# Fitting a nanobody to the strands and helices of a DNA-binding protein

How does a binder hold a surface that is part greasy and part polar? This site, on a DNA-binding protein from Enterobacterales, posed that problem. Its strands and helices mixed leucine, isoleucine and methionine with arginine, glutamine and asparagine. Burying hydrocarbon is generally favorable, but a polar group taken out of water needs a new partner.

The target sequence: MANYGLFVKGKMLGARQRPKVNGQGYYNEIGVGLEIPDGFGGTKSDQVIIRVSQSLVNAGLMNQANSFVGKLVQIPVYVRAWSMEGRDGVTYNLSNDAAITEIKG

The starting nanobody: QVQLQESGGGLVQPGGSLRLSCAASGSISSGDIVGWYRQVPGKERELVATILPSGGTGFADSARGRFTISRGNAKNTVYLQMNNLKPEDTAVYYCWSKDGEGFGAGTWGQGTQVTVSS

A model of the two together, with the target as the first chain:
Amino acid sequence: MANYGLFVKGKMLGARQRPKVNGQGYYNEIGVGLEIPDGFGGTKSDQVIIRVSQSLVNAGLMNQANSFVGKLVQIPVYVRAWSMEGRDGVTYNLSNDAAITEIKG
Amino acid sequence: QVQLQESGGGLVQPGGSLRLSCAASGSISSGDIVGWYRQVPGKERELVATILPSGGTGFADSARGRFTISRGNAKNTVYLQMNNLKPEDTAVYYCWSKDGEGFGAGTWGQGTQVTVSS
Repeated sequence: MANYGLFVKGKMLGARQRPKVNGQGYYNEIGVGLEIPDGFGGTKSDQVIIRVSQSLVNAGLMNQANSFVGKLVQIPVYVRAWSMEGRDGVTYNLSNDAAITEIKG
Repeated sequence: QVQLQESGGGLVQPGGSLRLSCAASGSISSGDIVGWYRQVPGKERELVATILPSGGTGFADSARGRFTISRGNAKNTVYLQMNNLKPEDTAVYYCWSKDGEGFGAGTWGQGTQVTVSS
């Protein structure tokens, strides 16, 4: 597991597969729920969507995510920026050496 | 709102086989993620097997190599084939499903007892 880079820490929401718009294949994604301070001693909910490469799907990362639903996890990610036809955004991606690590309190 | 019903549980000797079925009152579409979980009294439910809309599967370490999961021809049924059963596999087995395109909580079945006794 890499000691450097970006990590998402939060509650595992599980895995999902969204069909691609062209009907050829799936976007493979895991979700992590965040609780962000609201400034008044409480929190508000948010989530991060993390893309999973096909090689990691084949290695079982989607199923591993489903087994951690509801647990606090730490997930190594990298960010890719994209730009297409006047639109831009970012994608969070599960790192190739990833392990989903449960964090015990 | 979908209701799930498991069947196929029962008593079996160690080394034996059982096939569990999960049937939906509505539809378990090929677009759903479906899983089998099991629970021993006093412990949390644990994942046994999952099948994804793409057909990809996953298994807990305790099940890998002994169990398989598949969708039925009508796509309203999911099967868990359990081979080389061990006393440690004794549990209530639950079917679980959710919309494959979302993250929601999913839906649980009522459970079917599997007992592996020497």

Residues were numbered sequentially along each chain, without an antibody numbering scheme. Every structure and every shift in binding came from computation, not experiment. At each step, a script edited the best design so far.

## The loops around the target's Gln17

Step 1, S54T/E101D, was expected to give a weaker binder than the start. In the binder's CDR2, Ser54 had hydrogen-bonded to the target's Gln17 and rested against its Tyr26, while Glu101 in CDR3 had leaned on the target's Pro19. Both edits looked conservative, one adding a methyl group and the other shortening an acid. Yet the variant could not be placed reliably, and neither edit could be singled out.

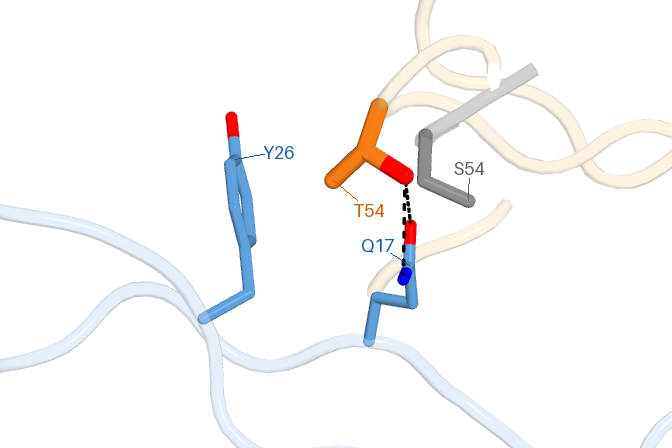
S54T is shown beside the target's Gln17 and Tyr26, with the old side chain gray, the new one orange and target residues blue. Each close-up shows one of several predicted models, with close polar atoms joined by dashes; some don't hold up in repeat predictions, and the text doesn't count them.

Step 2, L52I/G100S, made the nanobody far less likely to bind, by the model. Binder Leu52 had lain against the target's Gln17 and Met62, and binder Gly100 had paired with Gln17 through a backbone-to-backbone hydrogen bond. No dependable complex emerged. Glycine permits backbone angles that other residues resist, so serine may have strained that pairing, though the branching of isoleucine could also have mattered.

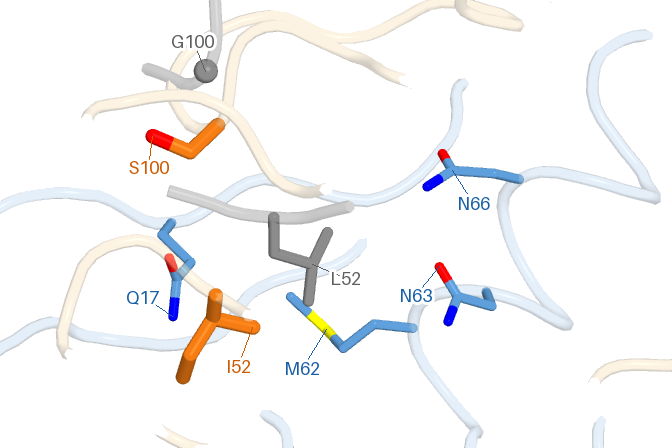
L52I/G100S is shown with the target's Gln17, Met62, Asn63 and Asn66.

Step 3 was L52T alone, and it was inferior by the score. A smaller, more polar side chain replaced the leucine that had covered the target's Gln17 and Met62, and the binding geometry became uncertain. Because the edit stood alone, it suggested that this position benefited from hydrophobic reach.

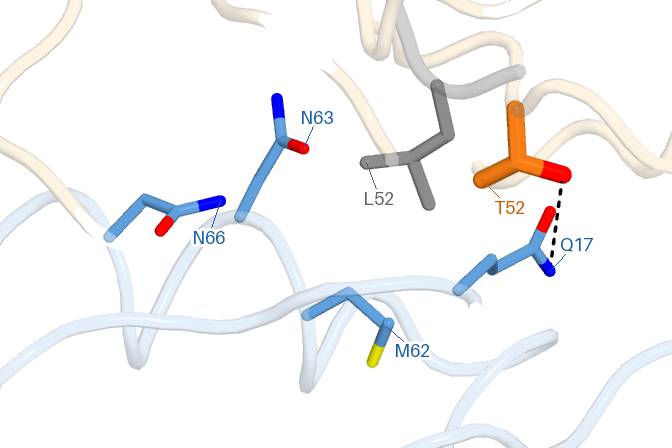
L52T appears near the target's Gln17, Met62, Asn63 and Asn66.

With L52S/G100D in step 4, a much weaker binder was expected. Again there was no trustworthy arrangement to inspect. Serine probably offered the target's Met62 too little surface, while aspartate put a side chain and a charge where the binder's backbone had met the target's Gln17. Either could have been costly.

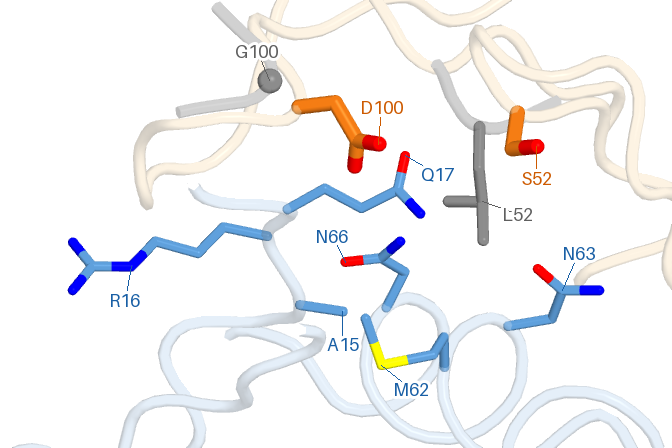
L52S/G100D is drawn with target residues including Arg16, Gln17 and Met62.

Step 5, P53A/G100F, was far inferior by the score. Binder Pro53 and Gly100 had both contacted the target's Gln17, and their replacements left the docking unresolved. Small, acidic and aromatic substitutes for Gly100 had now all accompanied large losses. That hinted at a need for glycine, although each came with a second edit. The start remained the best design so far.

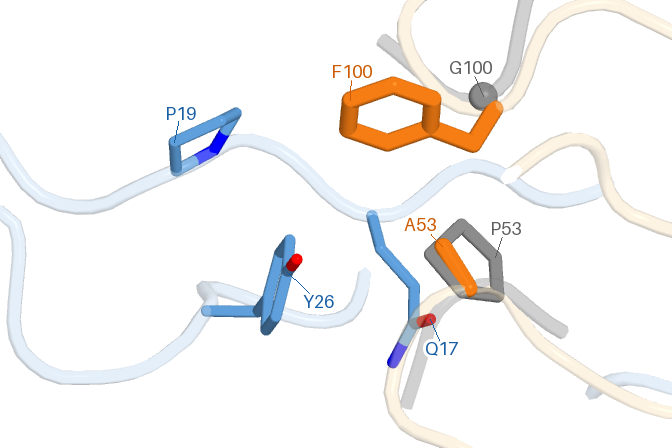
P53A/G100F is shown with the target's Gln17, Pro19 and Tyr26.

Step 6, G102L, made the design more likely to bind, by the model. The binder's glycine had only grazed the target's Ala15 and Arg16, and leucine did the same, so the contacts did not explain the gain. The edit was carried forward in the new best design so far.

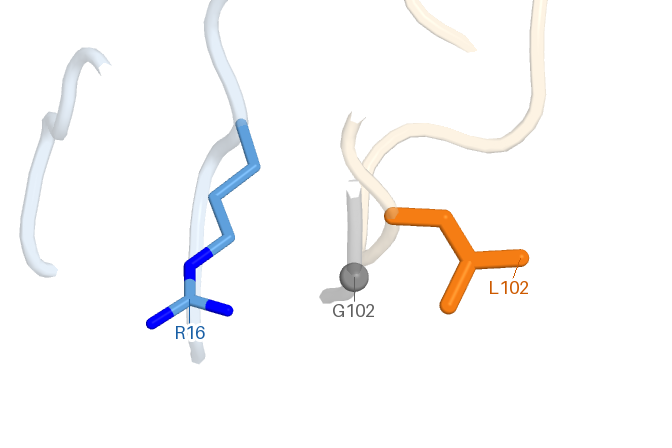
G102L appears beside the target's Arg16.

## CDR2 and the helical side of the site

Step 7, L52F/G58A, was superior by the score, and both edits were kept. Binder Phe52 retained leucine's contacts with the target's Gln17 and Met62 and also reached its Val57. Binder Ala58 settled against the target's Asn58, which glycine had merely brushed. Elsewhere, binder Thr50 gained a hydrogen bond to the target's Asn63, while binder Tyr37 lost its hold on that residue's backbone and on target Ser67. Fuller packing against the helical surface was a plausible reason, with the credit undivided between the edits.

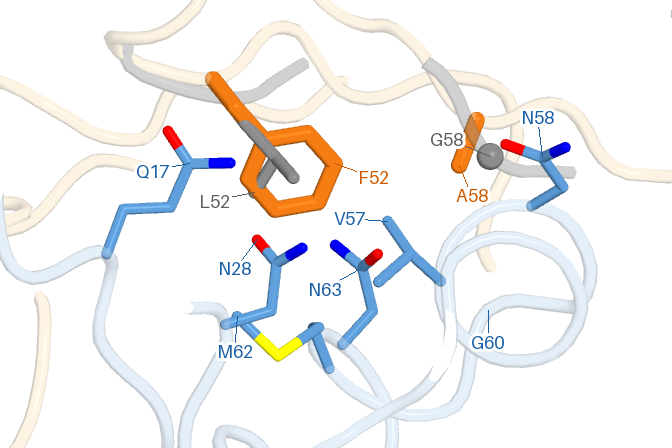
L52F/G58A is shown among target residues including Gln17, Val57, Asn58 and Met62.

In step 8, F52Y/S54G was expected to yield a much weaker binder. Binder Tyr52 preserved the ring's contacts and even added a hydrogen bond to the target's Asn63. Binder Gly54, however, gave up serine's hydrogen bonds to the target's Gln17 and its packing against Tyr26. Losing serine seemed the simpler explanation, though burying the tyrosine hydroxyl might have carried its own cost.

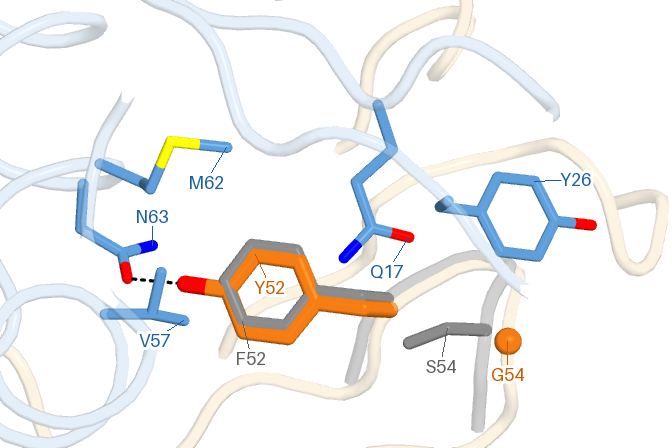
F52Y/S54G is drawn with the target's Gln17, Tyr26, Val57, Met62 and Asn63.

Step 9, F59Y, left the design about as likely to bind, by the model. Binder Phe59 had scarcely reached the target's Asn58, and tyrosine made no consistent contact. An extra hydroxyl at the margin apparently mattered little, and the edit was not kept.

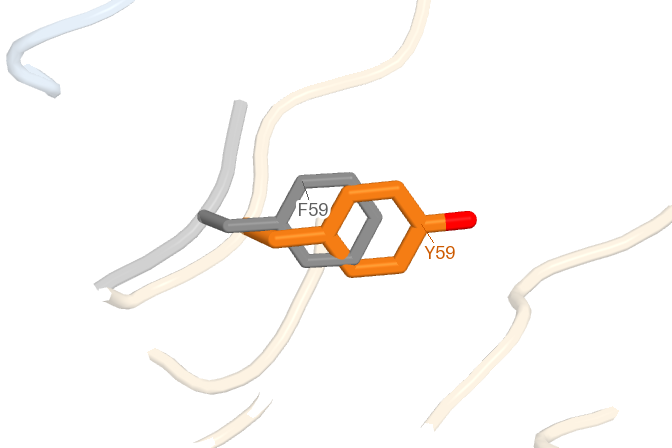
F59Y is shown with no target residue close enough to be drawn.

Step 10, F52L/E101S, was inferior by the score. Back as leucine, binder residue 52 held only the target's Gln17, losing Val57 and Met62. Binder Ser101 no longer lay against the target's Pro19, although binder Phe103 picked up contact with the target's Glu29. The result fitted a preference for phenylalanine at 52 without isolating it.

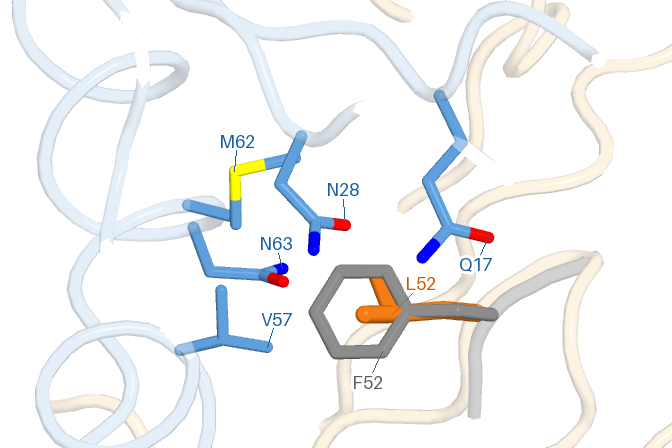
F52L appears with target residues including Gln17, Val57 and Met62.

## The strand from the target's Ala15 to Pro19

After I33D/F52L in step 11, the nanobody was far less likely to bind, by the model. Leucine again surrendered the target's Val57 and Met62. Binder Ile33, by now only skimming the target's Ala15, Arg16 and Asn66, became an aspartate that skimmed Asn66 alone and formed no salt bridge with the arginine. The larger loss than in step 10 suggested a penalty for bringing an unpaired charge into the interface.

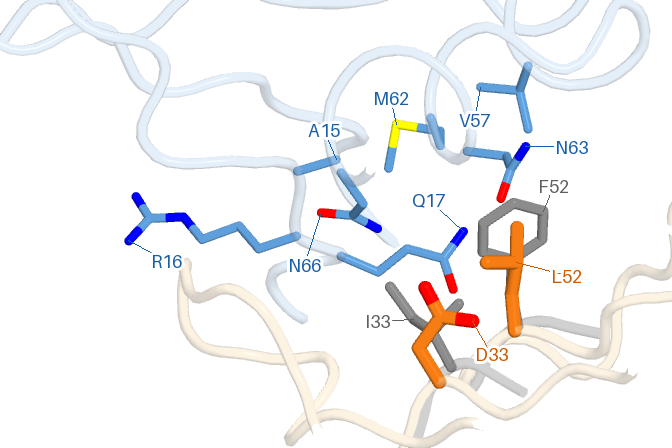
I33D/F52L is shown with target residues including Ala15, Arg16, Met62 and Asn66.

Step 12, K98D, was far inferior by the score. Binder Lys98 had donated a hydrogen bond to the backbone of the target's Ala15 and lain along its Asn66. Aspartate is shorter, oppositely charged and unable to donate that bond, which probably explained why this edit alone left no convincing complex.

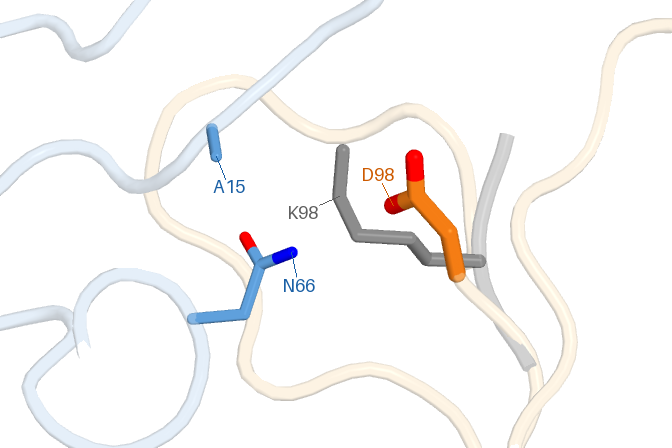
K98D, laid onto the earlier design's pose, is shown with the target's Ala15 and Asn66.

Step 13 brought S54F/E101F, and a much weaker binder was expected. The variant had no reliable placement. Phenylalanine could not reproduce the side-chain hydrogen bond from binder Ser54 to the target's Gln17, and it might have crowded the target's Tyr26. Replacing binder Glu101, beside the target's Pro19, could also have contributed.

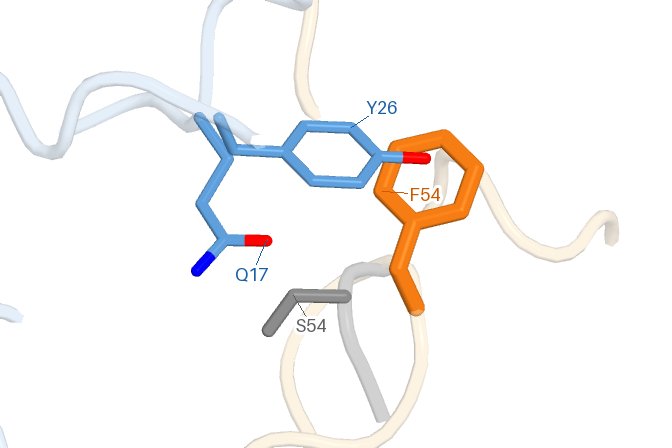
S54F, laid onto the earlier design's pose, appears with the target's Gln17 and Tyr26.

Step 14, I33M/G56S, was expected to make a stronger binder. Binder Met33 pressed against the target's Arg16, where isoleucine had made only glancing contact. Binder Ser56 came lightly against the target's Gln17, Gln54 and Val57, whereas glycine had had no steady partner. Flexible, uncharged methionine may have suited the hydrocarbon stem of arginine, but either edit could have helped. Both entered the best design so far.

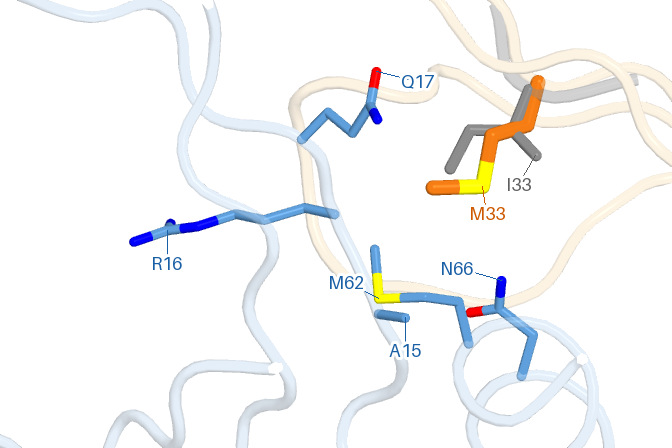
I33M is drawn with the target's Ala15, Arg16, Gln17, Met62 and Asn66.

## The patch around the target's Leu13, and its surroundings

Step 15, F103I/G104L, left the design much less likely to bind, by the model. Binder Phe103 had spread across the target's Leu13 through Arg16, Glu29 through Gly31, and Ile49. Isoleucine kept only Leu13, Ala15, Arg16 and Gly31 of that patch. Binder Leu104 also lost glycine's backbone hydrogen bond with the target's Leu13.

Farther away, binder Tyr37 and Trp108 gained contacts with the target's Asn63 and Ser67, respectively, while binder Ala58 left the target's Asn58. The nanobody may have shifted as its grip on the strands loosened.

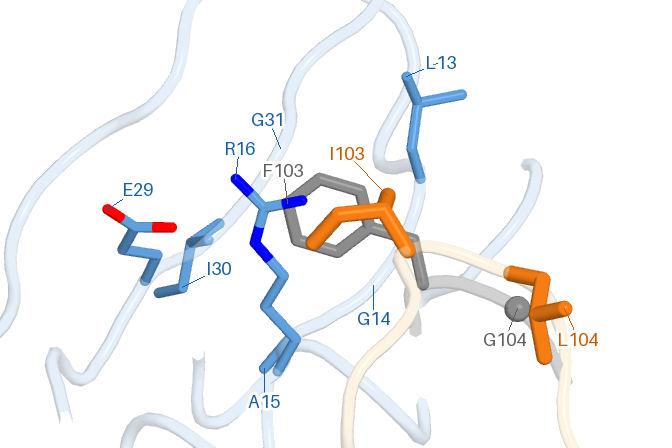
F103I/G104L is shown against the target's Leu13 through Arg16 and Glu29 through Gly31.

Step 16, P53T/A105Y, was far inferior by the score. Binder Thr53 kept proline's packing against the target's Gln17 and Tyr26 and added a backbone hydrogen bond to Gln17. Binder Tyr105 made firmer contact with the target's Val69 than alanine had. These contacts did not account for the loss, though giving up proline's rigidity was one possible cause.

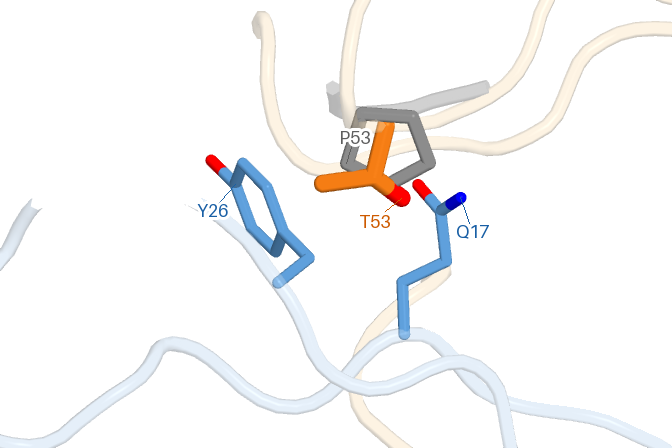
P53T appears beside the target's Gln17 and Tyr26.

Step 17, F103W, was expected to give about as strong a binder as before. Tryptophan covered the same target patch as phenylalanine and added a hydrogen bond to the target's Gln47. Binder Lys98 and Ala105 also gained packing against the target's Asn66 and Val69, respectively. The patch seemed to accept either aromatic ring, but the extra contacts brought no clear predicted benefit, and phenylalanine stayed.

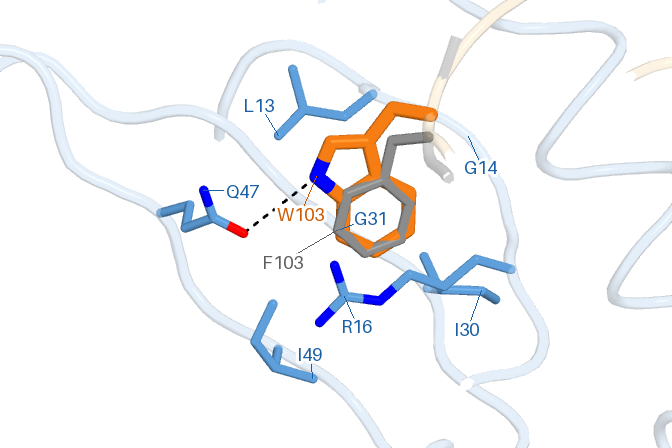
F103W is shown among target residues including Leu13, Arg16, Gln47 and Ile49.

## The interface as a whole

The best design overall came from step 14 and carried I33M/L52F/G56S/G58A/G102L. It was expected to be a much stronger binder than the start, and its interface was predicted with confidence.

Its sequence: QVQLQESGGGLVQPGGSLRLSCAASGSISSGDMVGWYRQVPGKERELVATIFPSGSTAFADSARGRFTISRGNAKNTVYLQMNNLKPEDTAVYYCWSKDGELFGAGTWGQGTQVTVSS

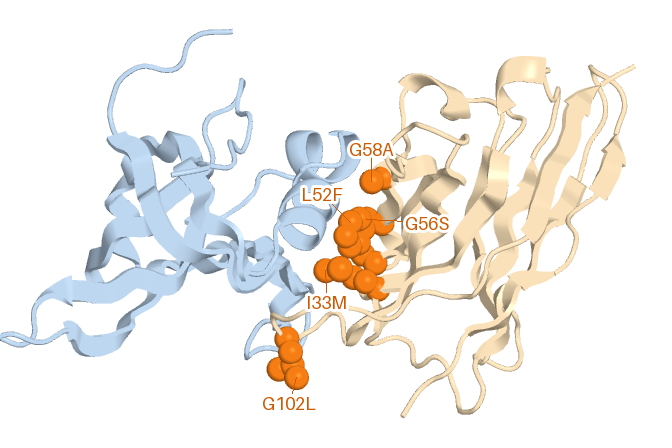
The whole final complex is shown with the target pale blue, the binder pale orange and the side chains that differ from the start as orange spheres.

What, then, did this target want? Along its strands, the predictions favored a broad aromatic side chain at binder position 103, together with hydrogen bonds to the target's backbone: binder Gly104 to Leu13, Lys98 to Ala15 and Gly100 to Gln17. They also favored leucine at binder position 102, for reasons the contacts left open, and methionine at 33 against the target's Arg16, tested together with serine at 56.

In CDR2, they favored a large hydrophobic residue at 52, with phenylalanine bridging the target's Gln17, Val57 and Met62, accompanied by alanine at 58. Binder Pro53 and Ser54 held the target's Gln17 and Tyr26, and binder Glu101 met its Pro19. On the helical side, binder Leu47 and Thr50 engaged the target's Asn63, and binder Trp96 its Asn66.

The clearest things to avoid, by the model, were an acid at binder position 98 and a small polar residue at 52. Paired edits also cautioned against an acid at 33, a smaller aliphatic residue at 103, and replacing Pro53, Ser54, Glu101 or the glycines at 100 and 104. Added hydrogen bonds did not reliably help. The predictions favored keeping the existing bonds to the target's strand and filling in the packing around them.